# Side-chain replacements in a minibinder for a putative death-on-curing protein

The target is a putative death-on-curing protein from Bacillales.

Target sequence: MVYYLTAEEIIFLHYTIMEMYDDAEQAGIKFPDKFAWMLERPKTKLFGEEQFPSIIEKACCYYHSIATGHIFHNGNKRTALAVFVTFLDLNGYELTMTNKEAEDFTVYLAEDAKFRGNDCIQHLVRELKDYIRPIQKQKE

Starting binder: MDDDDFVIIFKLTDGGVIIVEIPSDDEELREKIIDAFKEVGQKNGKNDGKVSKNGNYFYVELDIQEFIRLLVRLFIRRR

Folding the sequences together gives this model.
Amino acid sequence: MVYYLTAEEIIFLHYTIMEMYDDAEQAGIKFPDKFAWMLERPKTKLFGEEQFPSIIEKACCYYHSIATGHIFHNGNKRTALAVFVTFLDLNGYELTMTNKEAEDFTVYLAEDAKFRGNDCIQHLVRELKDYIRPIQKQKE
Amino acid sequence: MDDDDFVIIFKLTDGGVIIVEIPSDDEELREKIIDAFKEVGQKNGKNDGKVSKNGNYFYVELDIQEFIRLLVRLFIRRR
């Protein structure tokens, strides 16, 4: 079963990140329609078939939408990385990049033209898959 | 700030800071935070200088991914 993030959870992450870097006055959703689409994108079905069936593909949907979509007034890159890492963790995966590598990759995702085309999620998955692995120990 | 309140200072390695004040009577939140500190100490490598205590003040230094895992445990999902 996939744990999808709720609007409330993503907003919580966004405001926490913004407050942490003393940017709370610039927080908030800038484009509500893009925010709503970001929530639904990982669940996309065409002709009854999931377009993003794997956890990694779904995580990349959140990451891409937030990093490139200008959804928030500010903090889109930091929020995108936070949401990406959160979704992976909730679904039993971890990102193996260092924080510096992840921050640099987020800038690259937001700026590089290859992530603006029809196959953007495919490109993103291809570059990230070797840095995403199952969490080795779960204690519950 | 009351003498009995806990103050937790989370400092990220890239300079982000958040301060959380825990009322003295919120035992459930205290227990969650204490348990989470144990987990951060374990996952922050074996050289644990990232969590320290001075009176009612807790100082926690972690990176953004460690902080996100903490938030998930405390505020988003339970295990």

All structures and effects here are computed, not measured: each outcome comes from comparing predicted interfaces.

## p.Leu71Ile

Problem: What happens when Leu71, in the binder's second helix, becomes isoleucine?

Solution: The candidate ranks about level with the starting design, which remains the parent. Neither has a reliably predicted position on the target, so there are no contacts to compare.

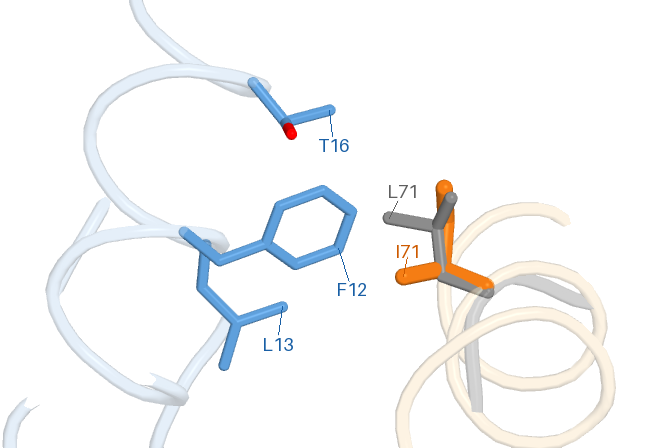
The p.Leu71Ile site near target Phe12, Leu13 and Thr16, with the old side chain gray, the new one orange and target residues blue. Here and below, any dashes link polar atoms that lie close in one sampled model; the text counts only contacts that most of the models share.

## p.Asp63Phe

Problem: How does phenylalanine fare in place of the binder's loop residue Asp63?

Solution: It ranks lower and is dropped. A small acid gives way to a large hydrophobic ring, but with both placements uncertain, contacts cannot explain the decline.

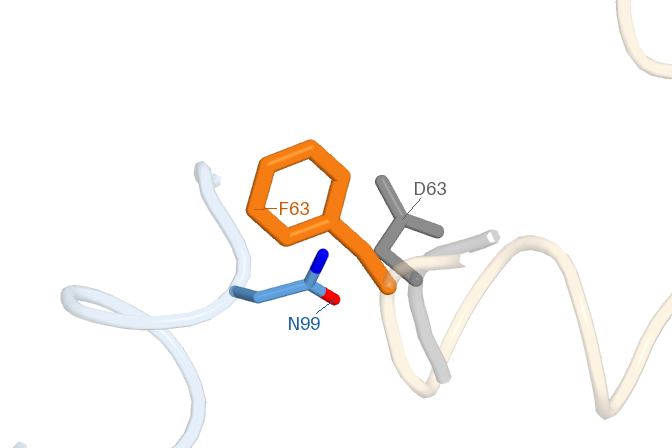
The p.Asp63Phe replacement beside target Asn99.

## p.Ile18Leu

Problem: Does it matter whether position 18, in the binder's second strand, holds isoleucine or leucine?

Solution: The leucine candidate is predicted to bind better and becomes the parent. The binder now settles into a credible position, with Leu18 against target Glu19 and Met20. Leucine branches farther from the backbone, which may fit this helical surface more comfortably.

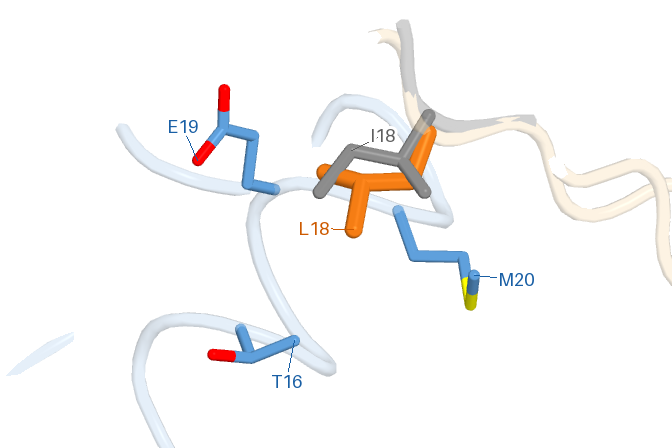
The p.Ile18Leu replacement with target Thr16, Glu19 and Met20.

## p.Arg77Tyr

Problem: What follows from putting tyrosine at Arg77, in the binder's final loop?

Solution: The ranking hardly moves, and the parent stays. Arg77 only grazes target Tyr3 and Leu90, and tyrosine finds no lasting partner, so there appears to be little to lose in this parent.

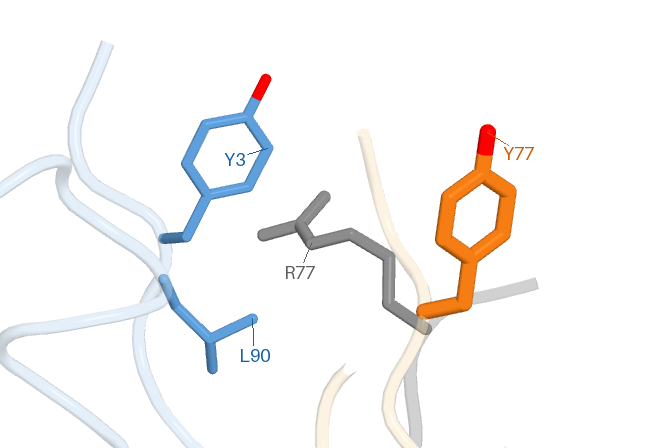
The p.Arg77Tyr replacement near target Tyr3 and Leu90.

## p.Gln65Arg

Problem: How does arginine compare with Gln65 in the binder's second helix?

Solution: Predicted affinity is about the same, so glutamine is kept. Gln65 rests against target Val85 and hydrogen-bonds to the backbone of target Met97. Arginine keeps that bond and adds others to the target's Leu95 backbone and Asn99. However, the Val85 contact goes, as does binder Ile64's contact with Asn99, and the gains and losses may cancel.

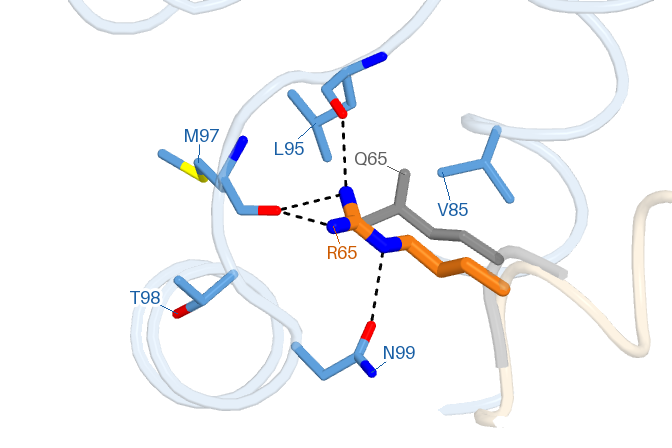
The p.Gln65Arg replacement among target Val85, Leu95, Met97 and Asn99.

## p.Arg79Gln

Problem: What is the effect of turning the binder's last residue, Arg79, into glutamine?

Solution: The candidate ranks much as the parent does and is not adopted. Neither side chain touches the target consistently, which probably makes this charge dispensable.

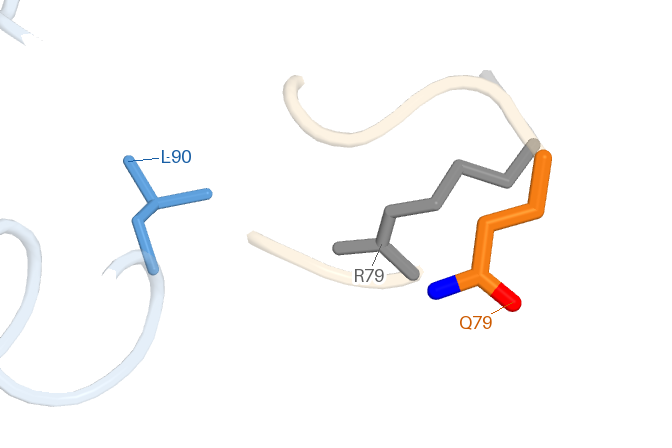
The p.Arg79Gln replacement with target Leu90.

## p.Leu18Asn/p.Ile76Thr

Problem: What happens with asparagine at binder strand position 18 and threonine at second-helix position 76?

Solution: Predicted affinity is far lower, and the pair is rejected. In the parent, Leu18 meets target Glu19 and Met20, while Ile76 nestles among target Glu9, Phe12, Leu13 and Leu90. The candidate cannot be placed reliably. Polar groups plausibly suit these largely hydrophobic contacts poorly, though the two effects cannot be separated.

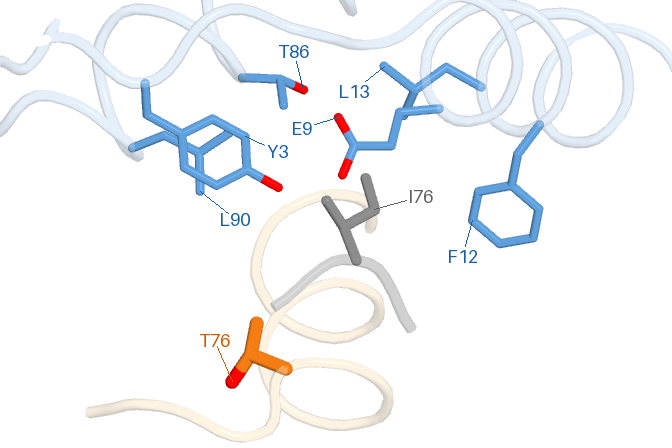
The p.Ile76Thr replacement, overlaid on the parent's pose, near target Glu9, Phe12, Leu13 and Leu90.

## p.Arg69Glu

Problem: What does reversing the charge of Arg69, in the binder's second helix, do?

Solution: The candidate is predicted to bind worse, so arginine stays. Arg69 lightly brushes target Asp89, whereas the glutamate version has no dependable placement. Repulsion between the two acids is a possible cause.

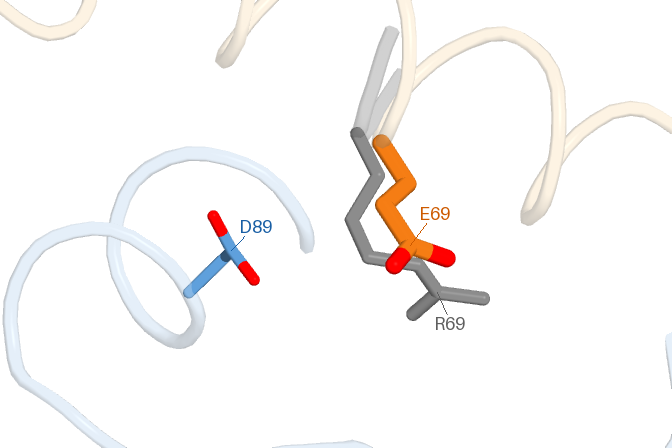
The p.Arg69Glu replacement beside target Asp89.

## p.Gly16His

Problem: How does the binder respond to histidine at Gly16, in its second strand?

Solution: It ranks far higher, making this the new parent. Glycine scarcely reaches target Met20 and Tyr21, but the histidine ring lies against both, probably filling vacant space. Binder Ile64, Phe67 and Leu71 also gain contacts with target Tyr21, Ile17 and Thr16, respectively. Binder Asp14 gives up its hydrogen bond and packing with Tyr21 but escapes the like charge of target Glu103, so the benefit may extend beyond the ring.

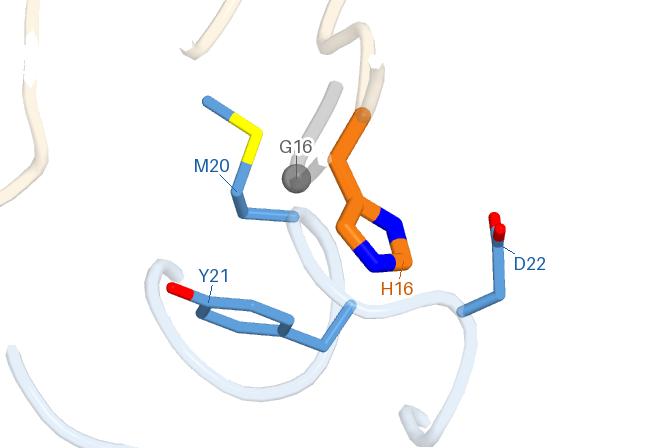
The p.Gly16His replacement with target Met20, Tyr21 and Asp22.

## p.Arg69Asp

Problem: How does aspartate fare at the binder's helical Arg69?

Solution: The candidate ranks far lower and is discarded. Arginine makes only glancing contact with target Val85 and Asp89, while aspartate puts a negative charge close to Asp89. Together with the glutamate result, this suggests that even a marginal position can be costly when it brings like charges together.

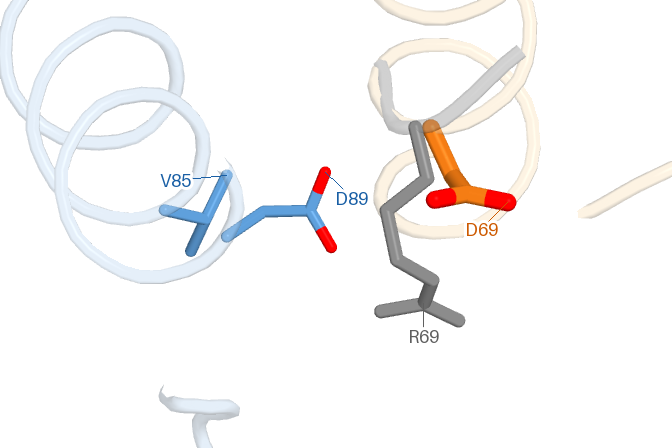
The p.Arg69Asp replacement near target Val85 and Asp89.

## p.Ile76Leu/p.Arg77Tyr

Problem: What comes of combining leucine at 76 with tyrosine at 77, where the binder's second helix ends?

Solution: This candidate is predicted to bind far worse, and the parent stands. Leu76 keeps target Glu9 but loses Phe12, Leu13 and Leu90. In this parent, Arg77 forms a salt bridge and a backbone hydrogen bond with target Asp89 and leans on Leu90; tyrosine merely skims Leu90. Binder Arg73 picks up a salt bridge to Asp89, while binder His16 loses target Met20. Tyrosine was tolerated before Arg77 had these bonds, so either replacement could be responsible.

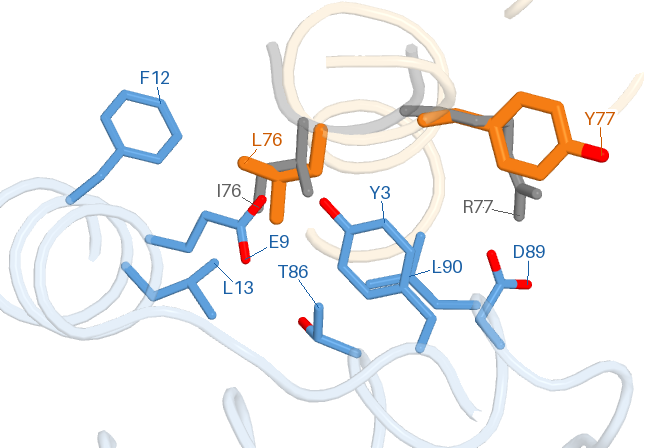
The p.Ile76Leu/p.Arg77Tyr replacements with target Glu9, Phe12, Leu13, Asp89 and Leu90.

## p.Phe10Leu/p.Leu12Val

Problem: What if two residues in the binder's first strand shrink, Phe10 to leucine and Leu12 to valine?

Solution: The ranking falls sharply, and neither is kept. In the parent, Phe10 just reaches target Met20, and Leu12 covers Met20 and Tyr21. The candidate's position becomes uncertain. Shorter side chains may miss this patch or loosen the binder's own core, but neither is tested alone.

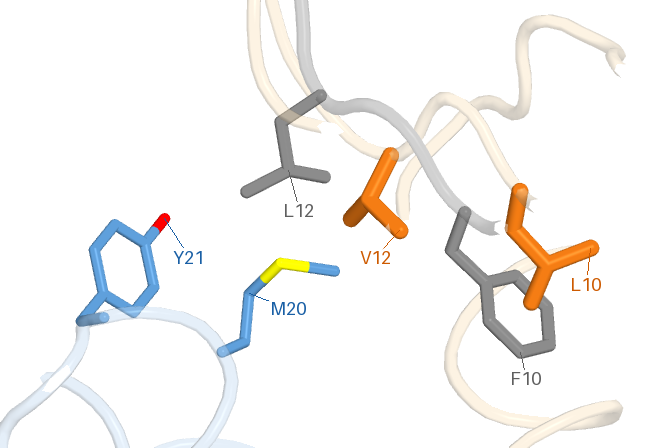
The p.Phe10Leu/p.Leu12Val replacements, overlaid on the parent's pose, beside target Met20 and Tyr21.

## p.Ile64Val

Problem: What does trimming Ile64 to valine do in the binder's second helix?

Solution: Predicted affinity is much lower, so the parent is unchanged. Isoleucine spans target Tyr21 and Asn99, while valine reaches only Asn99. Binder Asp63 and Gln65 also lose hydrogen bonds to Asn99, and binder Leu18 loses target Glu19. Removing one methyl group seems to unsettle a wide area.

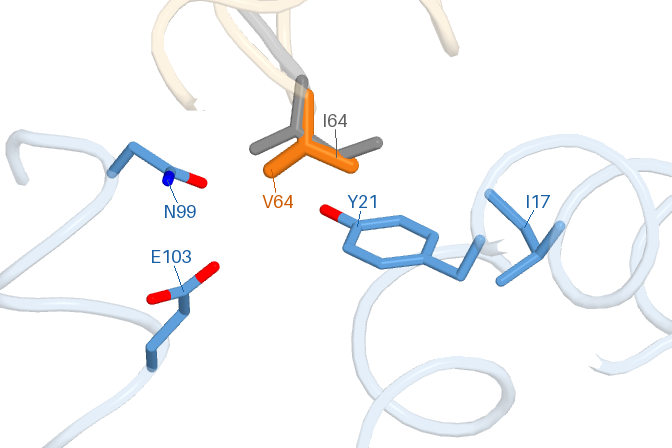
The p.Ile64Val replacement among target Ile17, Tyr21, Asn99 and Glu103.

## p.Val40Met/p.Ile64Phe

Problem: How does the binder fare with methionine at 40, in its first helix, and phenylalanine at 64?

Solution: The candidate ranks higher, and both replacements pass into the new parent. Position 40 has no persistent target contact either way. Phe64 gives up packing with target Asn99, keeps Tyr21, and adds Ile17, Arg78, Leu81 and Ala82, consistent with a ring filling a mostly hydrophobic pocket. Binder Gln65 gains packing and a backbone hydrogen bond with Asn99, and binder Ile68 reaches Ile17, while binder Phe67 leaves target Thr16 and Ile17. The contacts change around position 64, but neither replacement is tested alone, so the gain belongs to the pair.

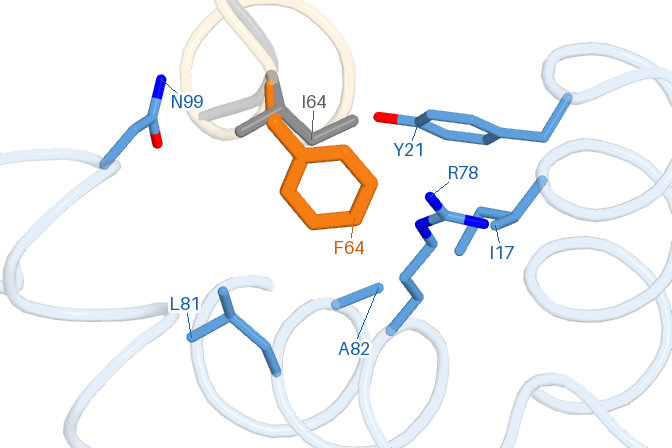
The p.Ile64Phe replacement among target Ile17, Tyr21, Arg78, Leu81 and Ala82.

## p.Leu12Arg

Problem: What is the result of placing arginine at Leu12, in the binder's first strand?

Solution: The binder is predicted to bind much worse, and leucine is retained. Arginine keeps target Tyr21 and forms a salt bridge with target Asp22, but loses Met20. Binder His16 also loses Met20 and Tyr21, and binder Leu18 loses target Glu19. Binder Phe10 moves against Met20 and Tyr21, and binder Thr13 hydrogen-bonds to target Glu103, yet these gains apparently cannot offset the disrupted packing.

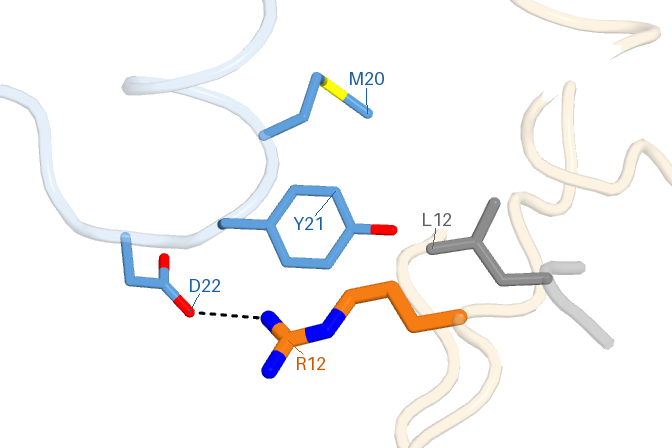
The p.Leu12Arg replacement near target Met20, Tyr21 and Asp22, with the old binder overlaid on the new pose.

## p.Ile68Val

Problem: What happens when Ile68, in the binder's second helix, is shortened to valine?

Solution: Predicted affinity is essentially unchanged, and the parent keeps isoleucine. Valine still meets target Ala82 and Val85 but no longer reaches Ile17. That contact may be expendable because binder Phe64 also covers Ile17.

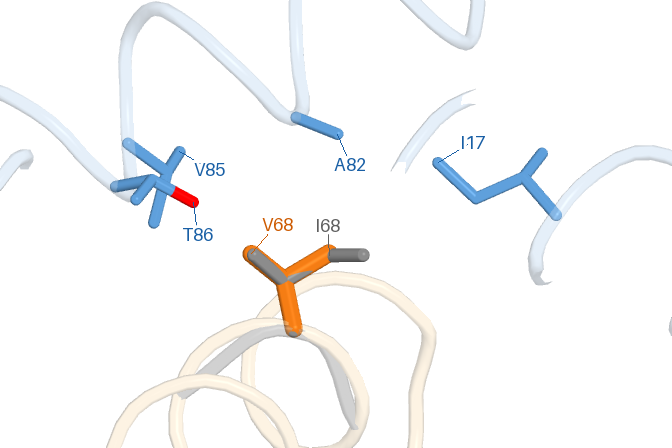
The p.Ile68Val replacement with target Ile17, Ala82, Val85 and Thr86.

## p.Gln65Leu/p.Phe75Leu

Problem: How do leucines perform at both Gln65 and Phe75 in the binder's second helix?

Solution: The candidate ranks lower and is set aside. Leu65 gains target Leu81 and Val85 and keeps its packing and backbone bond with Asn99, but cannot make glutamine's side-chain hydrogen bonds to target Met97 and Asn99. Binder Asp63 also loses its bond to Asn99, while binder Phe64 gains one through its backbone. Leu75 still touches target Phe12. Lost polar contacts may matter, though so may the missing ring at 75.

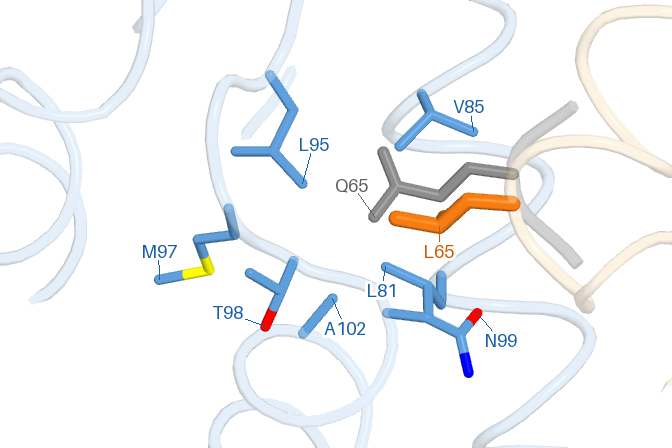
The p.Gln65Leu replacement among target Leu81, Val85, Met97 and Asn99.

## The resulting design

The best design carries p.Gly16His/p.Ile18Leu/p.Val40Met/p.Ile64Phe. It ranks far higher than the start and has a confidently predicted interface.

Final binder: MDDDDFVIIFKLTDGHVLIVEIPSDDEELREKIIDAFKEMGQKNGKNDGKVSKNGNYFYVELDFQEFIRLLVRLFIRRR

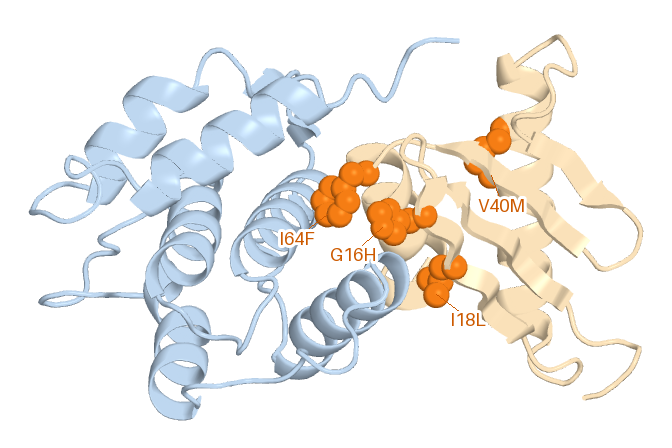
The whole final complex, with the target pale blue, the binder pale orange and side chains that differ from the start as orange spheres.

## What this target wants from a binder

The predictions favor close packing around target Met20 and Tyr21, supplied by binder Leu12 and His16, with Leu18 covering Glu19 and Met20. Along the second helix, they favor a large hydrophobic residue at 64, where phenylalanine reaches the target's Ile17, Tyr21, Arg78, Leu81 and Ala82 pocket. Binder Phe67, Ile68, Leu71, Val72, Phe75 and Ile76 continue this nonpolar face, with Ile76 among target Glu9, Phe12, Leu13 and Leu90. Position 68 tolerates valine.

At the edges, the modelled interface uses polar side chains: binder Asp63 bonds to target Asn99, Gln65 to Asn99 and the Met97 backbone, and Arg77 to Asp89.

The predictions argue against acids at binder position 69, arginine at 12, phenylalanine at 63 and valine at 64. Paired replacements suggest caution, less conclusively, about shrinking 10 and 12, making 18 and 76 polar, altering 76 with 77, or putting leucine at 65 and 75.